# Side-chain swaps in a minibinder against a DUF484 family protein

The surface covered by this binder combined an exposed N-terminal strand with a largely hydrophobic patch of helices, edged by arginines. It belonged to a DUF484 family protein from Robiginitomaculum sp. All structures and binding changes here were computed, not measured.

Target sequence: MSEEHSAAIINLDSAARLRLEGKVRRLAMERDALIQTMRTNHASTAQIHGAVLALVDARDLGMLDQRLAGHVRQSLGADVLRVLVEGLQSPDHTRAIQGAPKGLVLRVMDGHNERLGPCQAYGPDVFGTEAEALRSEMLIRINVRGREGLFALGSRDRLTYRPDHGTDLAAFLARVVERLVAAWAPA

Starting binder, 64 residues: SNFRFEEEDIWVLDSTDPDGNPIVIFYVLAEKDGEVFVFGILAPEENRDFTREFARALLREVES

The predicted pose of the binder on its target:
């Protein structure tokens, strides 16, 4: 009986769901899995699902920027969110997505893939004019079609991002963002 | 702390259903033909290991 192997699948990209439903149903049958729809009322799942949907439903770079500067930033508790890509020209009118000079990631990250803690001397290079008000940061390296980049969160509170804190949700969203920006960044 | 990296392109969240029973959700980040997909796979906690294997299989199938 398949009752001992219960699972429910939530497809967070509703625009592509129909194209994959046949594959998912076949895979579930091959794995003797039950597929059921579940609704959850838990705030943590709503936060994650809302942030992911805001990102994947963005129809162009401008909308992606708007979602990053607004909903996604708020979901991560940040006062400032930046997505920096080396060698990319900064688009007009964006708040979050910006170009950066080559070598910035190496200078700021010093070989680390993630950094949390007090804002460093490179603050203006990462957060621009907003850097002066920030006290703590979380920086995550990204790769956009081979270009070095940063997913950067800044807070006015020095306790928001501490070196012993986890990065998992921000890192997950950084992986989603790097793929989405790659769709619209010049090769 | 409830949301964490599991392995490349897979994350996991420990949660509860509306009745308070423990559940697990695996998030799978996949890409096919330039399109980005995020799948959430929800199951009772007791099915965690099976559901992890399903998440791996789903990723492989989508990207094949």
């Amino acid at each position: 009986m398949s009752e001992e192997h219960s699972a429910a699948i939530i497809n967070l990209d509703s625009a592509a769901r129909l194209r994959l439903e046949g594959k998912v149903r076949r895979l579930a049958m091959e794995r003797d899995a039950l597929i059921q729809t579940m609704r959850t009322n838990h705030a943590s799942t709503a936060q994650i699902h809302g942030a992911v949907l805001a990102l994947v439903d963005a129809r162009d770079l401008g909308m992606l920027d708007q979602r990053l500067a607004g909903h996604v930033r708020q979901s991560l508790g940040a006062d400032v969110l930046r997505v920096l890509v080396e060698g990319l020209q900064s688009p007009d009118h964006t708040r979050a997505i910006q170009g950066a000079p080559k070598g910035l990631v190496l200078r700021v990250m010093d070989g680390h893939n993630e950094r949390l803690g007090p804002c460093q001397a490179y603050g203006p290079d990462v957060f621009g004019t907003e850097a002066e008000a920030l006290r703590s940061e979380m920086l995550i390296r990204i790769n956009v079609r081979g270009r070095e980049g940063l997913f950067a969160l800044g807070s006015r509170d020095r306790l928001t991002y501490r070196p012993d804190h986890g990065t998992d949700l921000a890192a997950f969203l950084a992986r989603v963002v790097e793929r989405l920006v790659a769709a619209w960044a010049p090769a | 702390s409830n949301f964490r990296f599991e392995e490349e392109d897979i994350w996991v969240l420990d949660s509860t259903d509306p009745d308070g029973n423990p559940i697990v959700i695996f998030y799978v980040l996949a890409e096919k033909d330039g399109e980005v997909f995020v799948f959430g796979i929800l199951a009772p906690e007791e099915n965690r290991d099976f559901t992890r294997e399903f998440a791996r299989a789903l990723l492989r199938e989508v990207e094949s």

The binder's fourth strand paired with the target strand, while its Phe3, Trp11 and Tyr27 gathered around target Phe172. Each trial began from the baseline, the best design up to that point.

## Trial 1: Ser15Thr and Leu42Val

The predicted effect of Ser15Thr with Leu42Val on binding was positive, and the pair entered the baseline. On strand 4, Val42 kept leucine's contact with target Met38 but lost those with Ala8 and Ile10. Thr15, on strand 2, found no steady partner. The pose shifted, bringing binder Ile41, Ala43 and Thr51 against target Leu12. That repacking may explain the gain, though neither swap was isolated.

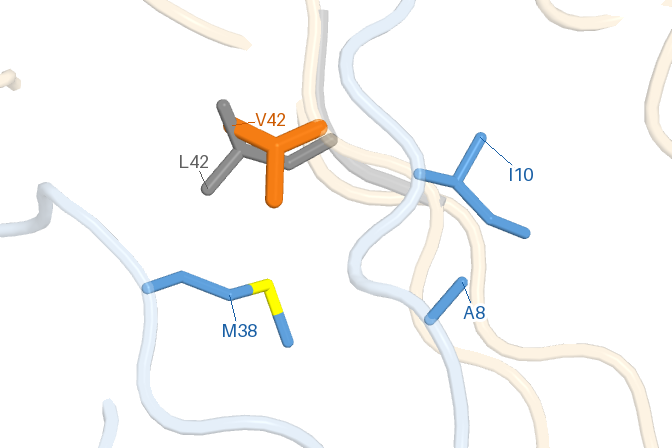
Leu42Val, with the old side chain gray, the new one orange, and target Ala8, Ile10 and Met38 blue. Throughout, dashed lines are the polar contacts of just the one model drawn; the text follows the consensus of the predictions, so the two can differ.

## Trial 2: Phe3Ile and Glu35Trp

Phe3Ile with Glu35Trp came out strongly unfavorable for modelled binding. On strand 1, Ile3 still reached target Ile48, Leu169 and Phe172, but target Asp168 lost both that residue's packing and its hydrogen bond to the binder's Phe5 backbone. Trp35 added contacts with the target's N-terminus and Arg31. Either swap could have done the damage.

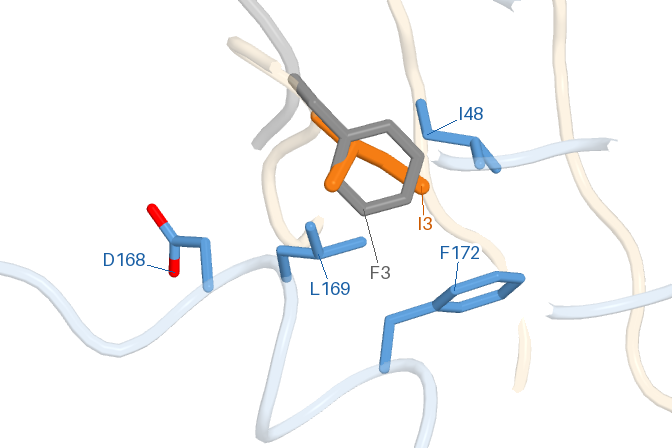
Phe3Ile among target Ile48, Asp168, Leu169 and Phe172.

## Trial 3: Gly40Ala

Taken on its own, Gly40Ala appeared binding-neutral in the prediction and was not kept. Where the baseline glycine had no steady contact, alanine packed against target Ile9 and made backbone hydrogen bonds with Ala8 and Ile10. Strand 4 apparently had room for a methyl group without profiting from it.

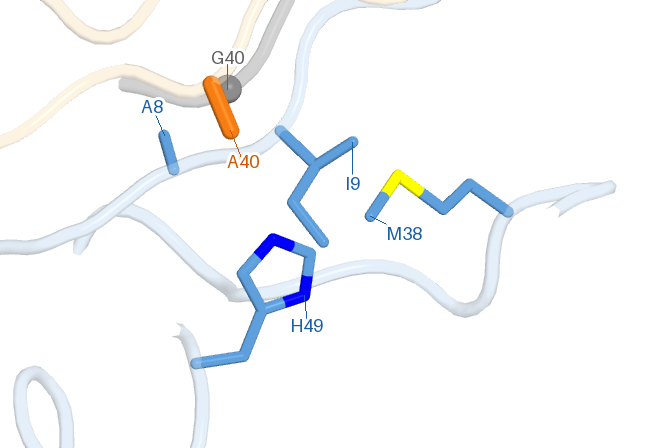
Gly40Ala beside target Ala8, Ile9, Met38 and His49.

## Trial 4: Tyr27Thr and Glu61Tyr

Built from the baseline, the Tyr27Thr and Glu61Tyr variant was predicted to be much the weaker binder. On strand 3, Thr27 retained target Phe172 but lost Ile48 and His49, including the hydrogen bond to the histidine. Threonine was probably too short to span the patch. In the helix, Tyr61 traded a salt bridge with target Arg25 for packing against Leu27 and Ala28, which may also have mattered.

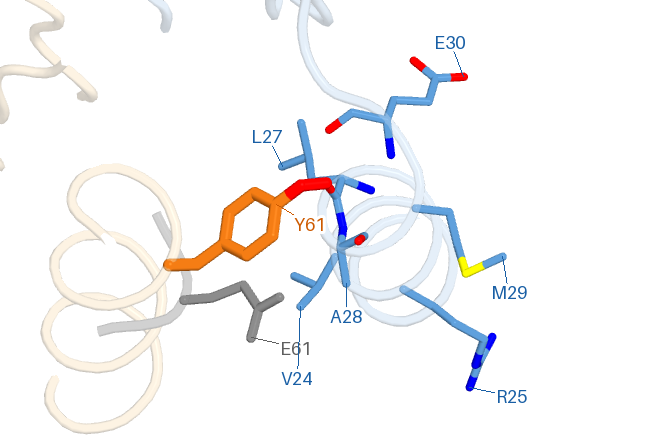
Glu61Tyr near target Val24, Arg25, Leu27, Ala28 and Glu30.

## Trial 5: Val42Lys

The binder carrying Val42Lys underperformed the baseline in computed binding. Valine had rested against target Met38, whereas lysine held no lasting contact. The pose moved, and binder Ile41 and Ala43 left target Leu12. A charge probably fitted poorly where leucine and valine had both found nonpolar packing.

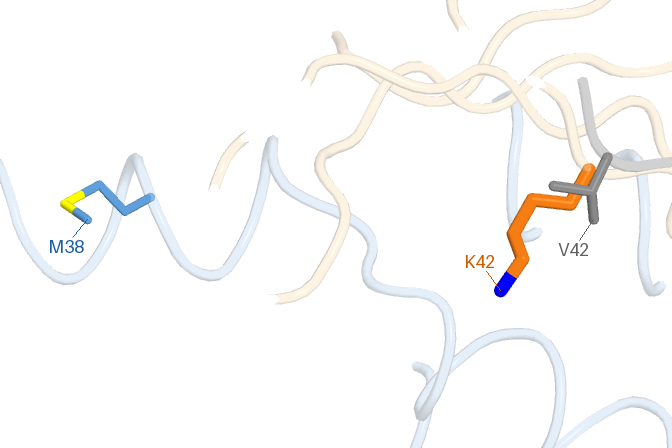
Val42Lys beside target Met38.

## Trial 6: Tyr27Lys and Ala43Ile

The effect of Tyr27Lys with Ala43Ile on predicted binding was sharply negative. The variant could not be placed reliably, so its contacts were unknown. A charge among target Ile48, His49 and Phe172 could have been costly, as could extra bulk where binder Ala43 had met target Leu12.

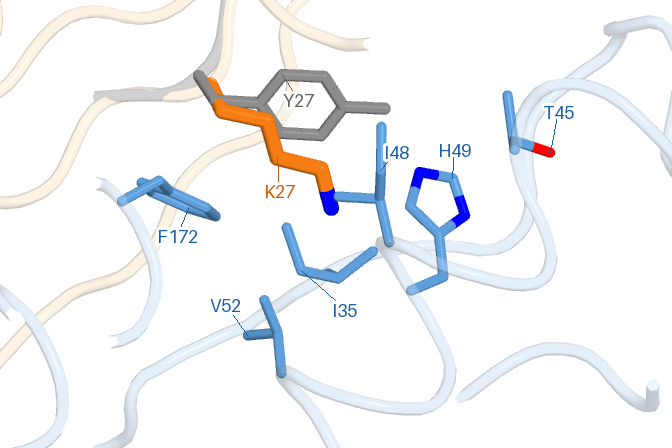
Tyr27Lys laid onto the baseline pose, near target Ile48, His49 and Phe172.

## Trial 7: Tyr27Ser and Gly40His

Tyr27Ser with Gly40His was computed to be highly unfavorable for binding. Like threonine, Ser27 kept only target Phe172. His40 paired with the target strand and hydrogen-bonded to target His49, yet this did not rescue the design. The missing tyrosine ring was again a likely cause, although it was never removed alone.

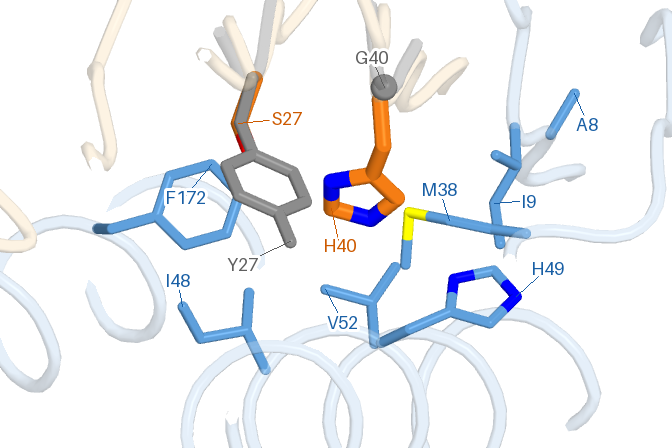
Gly40His and Tyr27Ser with target Ile9, Ile48, His49 and Phe172.

## Trial 8: Phe50Glu and Glu61Ser

Taken together, Phe50Glu and Glu61Ser appeared neutral for modelled binding, and the baseline stood. Phe50 had lacked a steady partner, and Glu50 formed a salt bridge with target Arg17. Ser61 gave up target Val24 and the bridge to Arg25. These helix changes may have cancelled, or both may have mattered little.

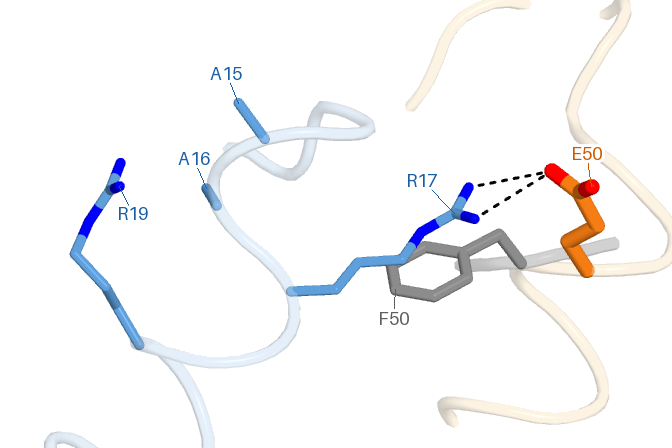
Phe50Glu near target Ala15, Ala16, Arg17 and Arg19.

## Trial 9: Phe3Asn and Asn47Tyr

The Phe3Asn and Asn47Tyr variant was expected to bind far more weakly than the baseline. Asn3 lost all of phenylalanine's packing against target Ile48, Asp168, Leu169 and Phe172, while Tyr47, in a loop, reached target Ser14 and Arg17. A small polar amide was plausibly a poor substitute for the ring, though the loop swap may have contributed.

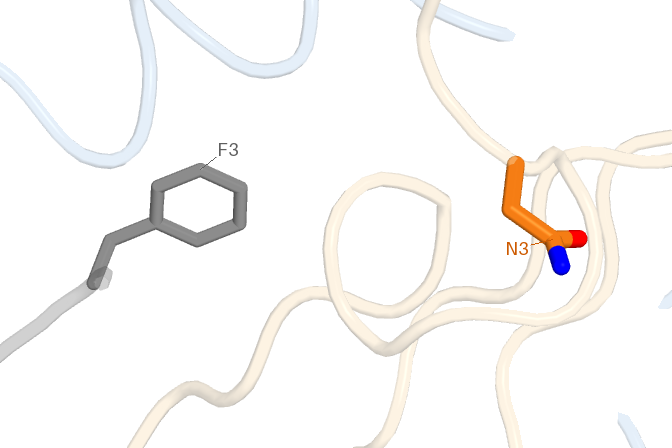
Phe3Asn, with the old binder laid onto the new pose and no target residue close enough to draw.

## Trial 10: Ala43Lys

With Ala43Lys, the binder fell far short of the baseline in predicted binding. Alanine had sat against target Leu12, and the lysine variant yielded no trustworthy pose. Together with the earlier isoleucine variant, this suggested that the position needed a small side chain.

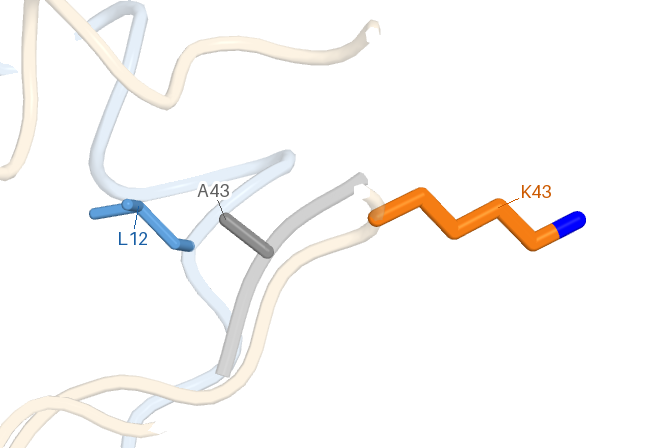
Ala43Lys laid onto the baseline pose, beside target Leu12.

## Trial 11: Asp17His and Val38Ala

The computed effect of Asp17His with Val38Ala on binding was strongly negative. Binder residue 17 only grazed the target before and after. Ala38 made a backbone hydrogen bond with target Leu12 but lost valine's packing against Val52, perhaps leaving a hydrophobic gap. Binder Ala43 and Glu61 also lost contacts, so the cause was not isolated.

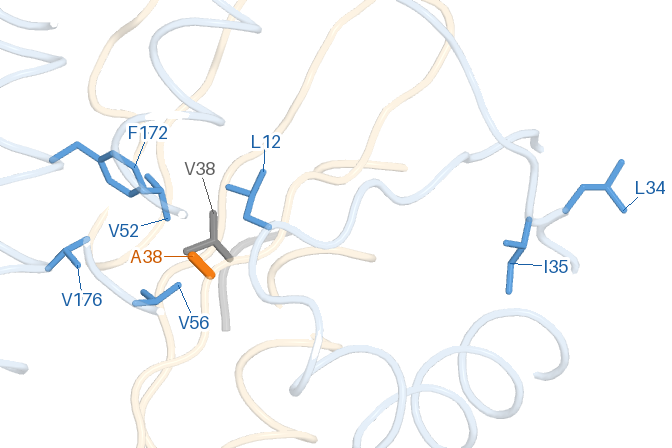
Val38Ala among target Leu12, Val52, Val56, Phe172 and Val176.

## Trial 12: Arg4Ile and Phe37Met

Arg4Ile with Phe37Met registered as neutral for predicted binding, and neither was kept. Both strand positions merely brushed the target, whichever side chain they carried. Binder Glu61 lost its salt bridge to target Arg25, again hinting that this bridge was dispensable.

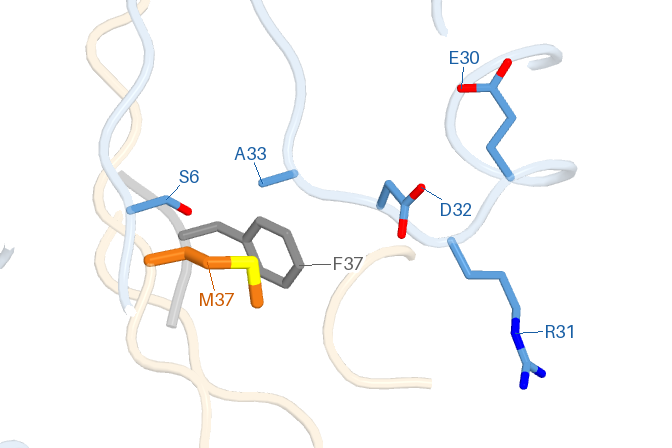
Phe37Met near target Ser6, Glu30, Arg31 and Asp32.

## Trial 13: Glu35Ala

On its own, Glu35Ala appeared to favor binding in the model, and it joined the baseline. On strand 4, the glutamate had held no steady contact, and alanine only skimmed target Glu3, Glu4 and His5. Direct contacts did not explain the gain. Removing a negative charge near the target's glutamates may have eased repulsion, without the bulk of the earlier tryptophan.

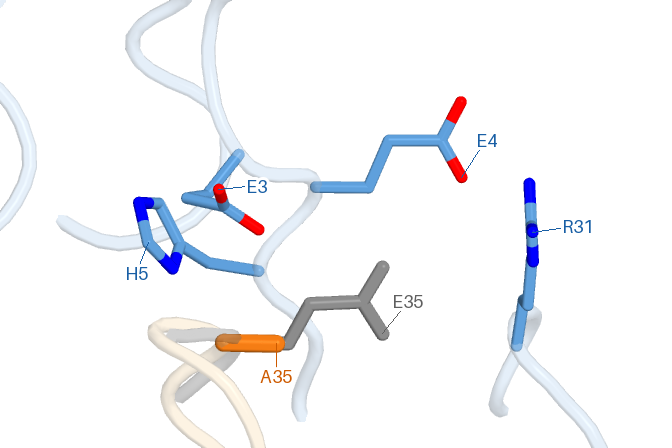
Glu35Ala near target Glu3, Glu4, His5 and Arg31.

## Trial 14: Asp9Asn

Built from the new baseline, the Asp9Asn variant was predicted to bind neither more strongly nor more weakly, and was set aside. This loop residue's salt bridge with target Arg179 became a hydrogen bond, so a neutral polar partner seemed sufficient.

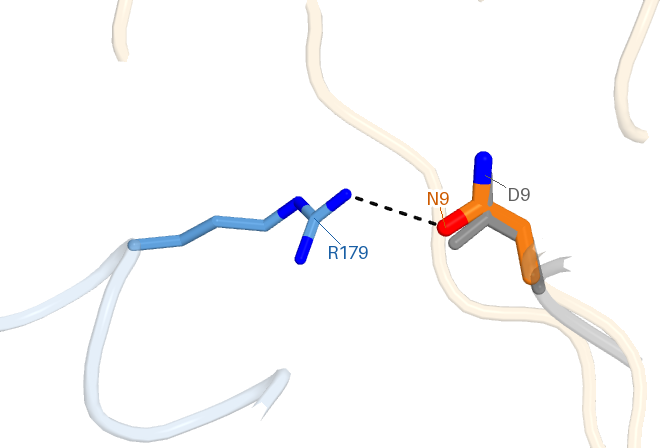
Asp9Asn beside target Arg179.

## Trial 15: Phe39Ala and Phe50Tyr

The binder carrying Phe39Ala and Phe50Tyr roughly matched the baseline in modelled binding and did not replace it. Ala39 lost the ring's packing against target Ala8 and Leu27. Tyr50 kept target Arg17, hydrogen-bonded to its backbone and reached Leu20, possibly offsetting that loss.

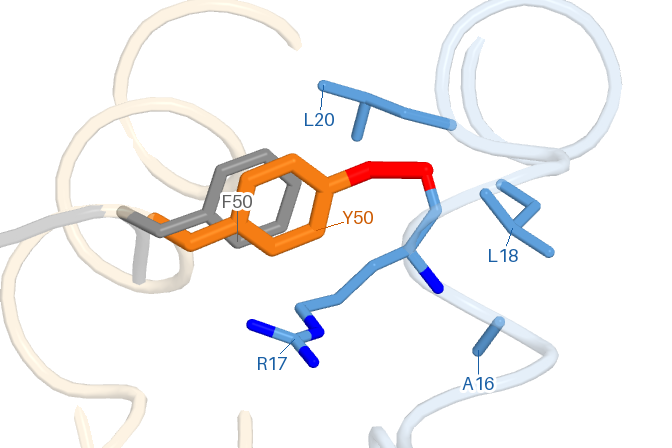
Phe50Tyr with target Ala16, Arg17, Leu18 and Leu20.

## Trial 16: Thr51Met

Thr51Met had a negative effect on predicted binding. From the helix, threonine had packed against target Leu12. Methionine made no stable contact, and the pose shifted, parting binder Val36 from target His5. The longer side chain probably did not fit the same space.

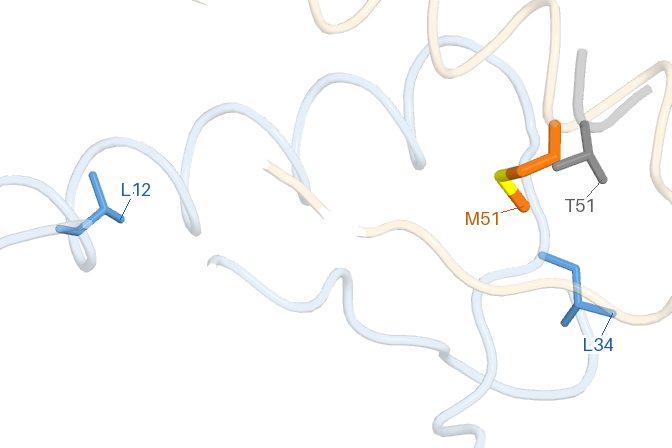
Thr51Met near target Leu12 and Leu34.

## Trial 17: Val36Gln

Val36Gln came out very unfavorable for computed binding. Gln36 still touched target Arg179 and Leu180 but lost valine's backbone hydrogen bonds with His5 and Ser6. The salt bridge from binder Glu31 to target Arg179 also disappeared. Valine's branched, strand-favoring side chain may have supported the pairing better than flexible, polar glutamine.

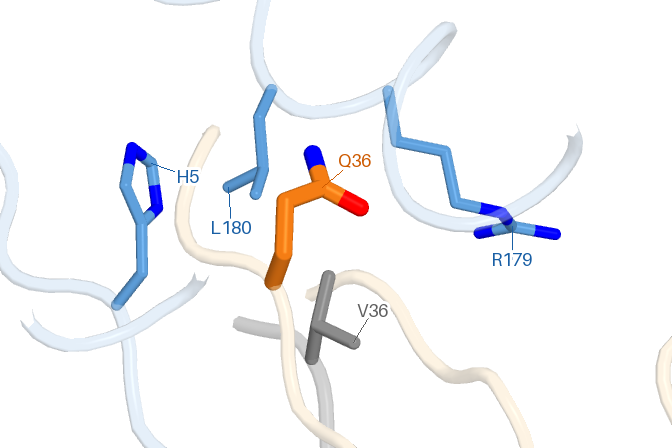
Val36Gln among target His5, Arg179 and Leu180.

## The resulting design

The best design came from trial 13 and carried Ser15Thr, Glu35Ala and Leu42Val. It was predicted to bind far better than the start, with a confidently modelled interface.

Final sequence: SNFRFEEEDIWVLDTTDPDGNPIVIFYVLAEKDGAVFVFGIVAPEENRDFTREFARALLREVES

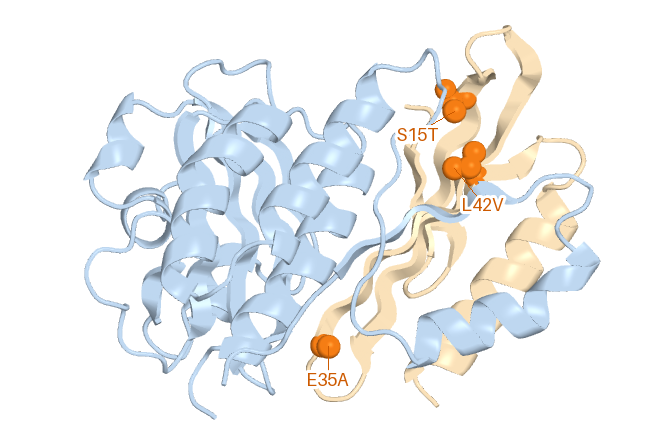
The whole final complex, target pale blue and binder pale orange, with side chains that differ from the start as orange spheres.

## What this target wants from a binder

The predictions favored a binder strand paired with the target from Ser6 to Leu12, bearing compact nonpolar side chains at Val36, Val38, Val42 and Ala43. Over the target's Ile48, His49 and Phe172 patch, they favored keeping the binder's aromatic Phe3 and Tyr27, although the evidence for these and for Val38 came only from paired swaps. Binder Trp11, Leu29 and Glu31 met the target's arginine rim but were never varied.

The predictions also preferred alanine to glutamate at binder position 35, near the target's acidic N-terminus, and tolerated some change at binder positions 4, 9, 37, 39, 40, 50 and 61. They disfavored lysine at 42 or 43, glutamine at 36 and methionine at 51, all long side chains placed where short ones had packed against the target.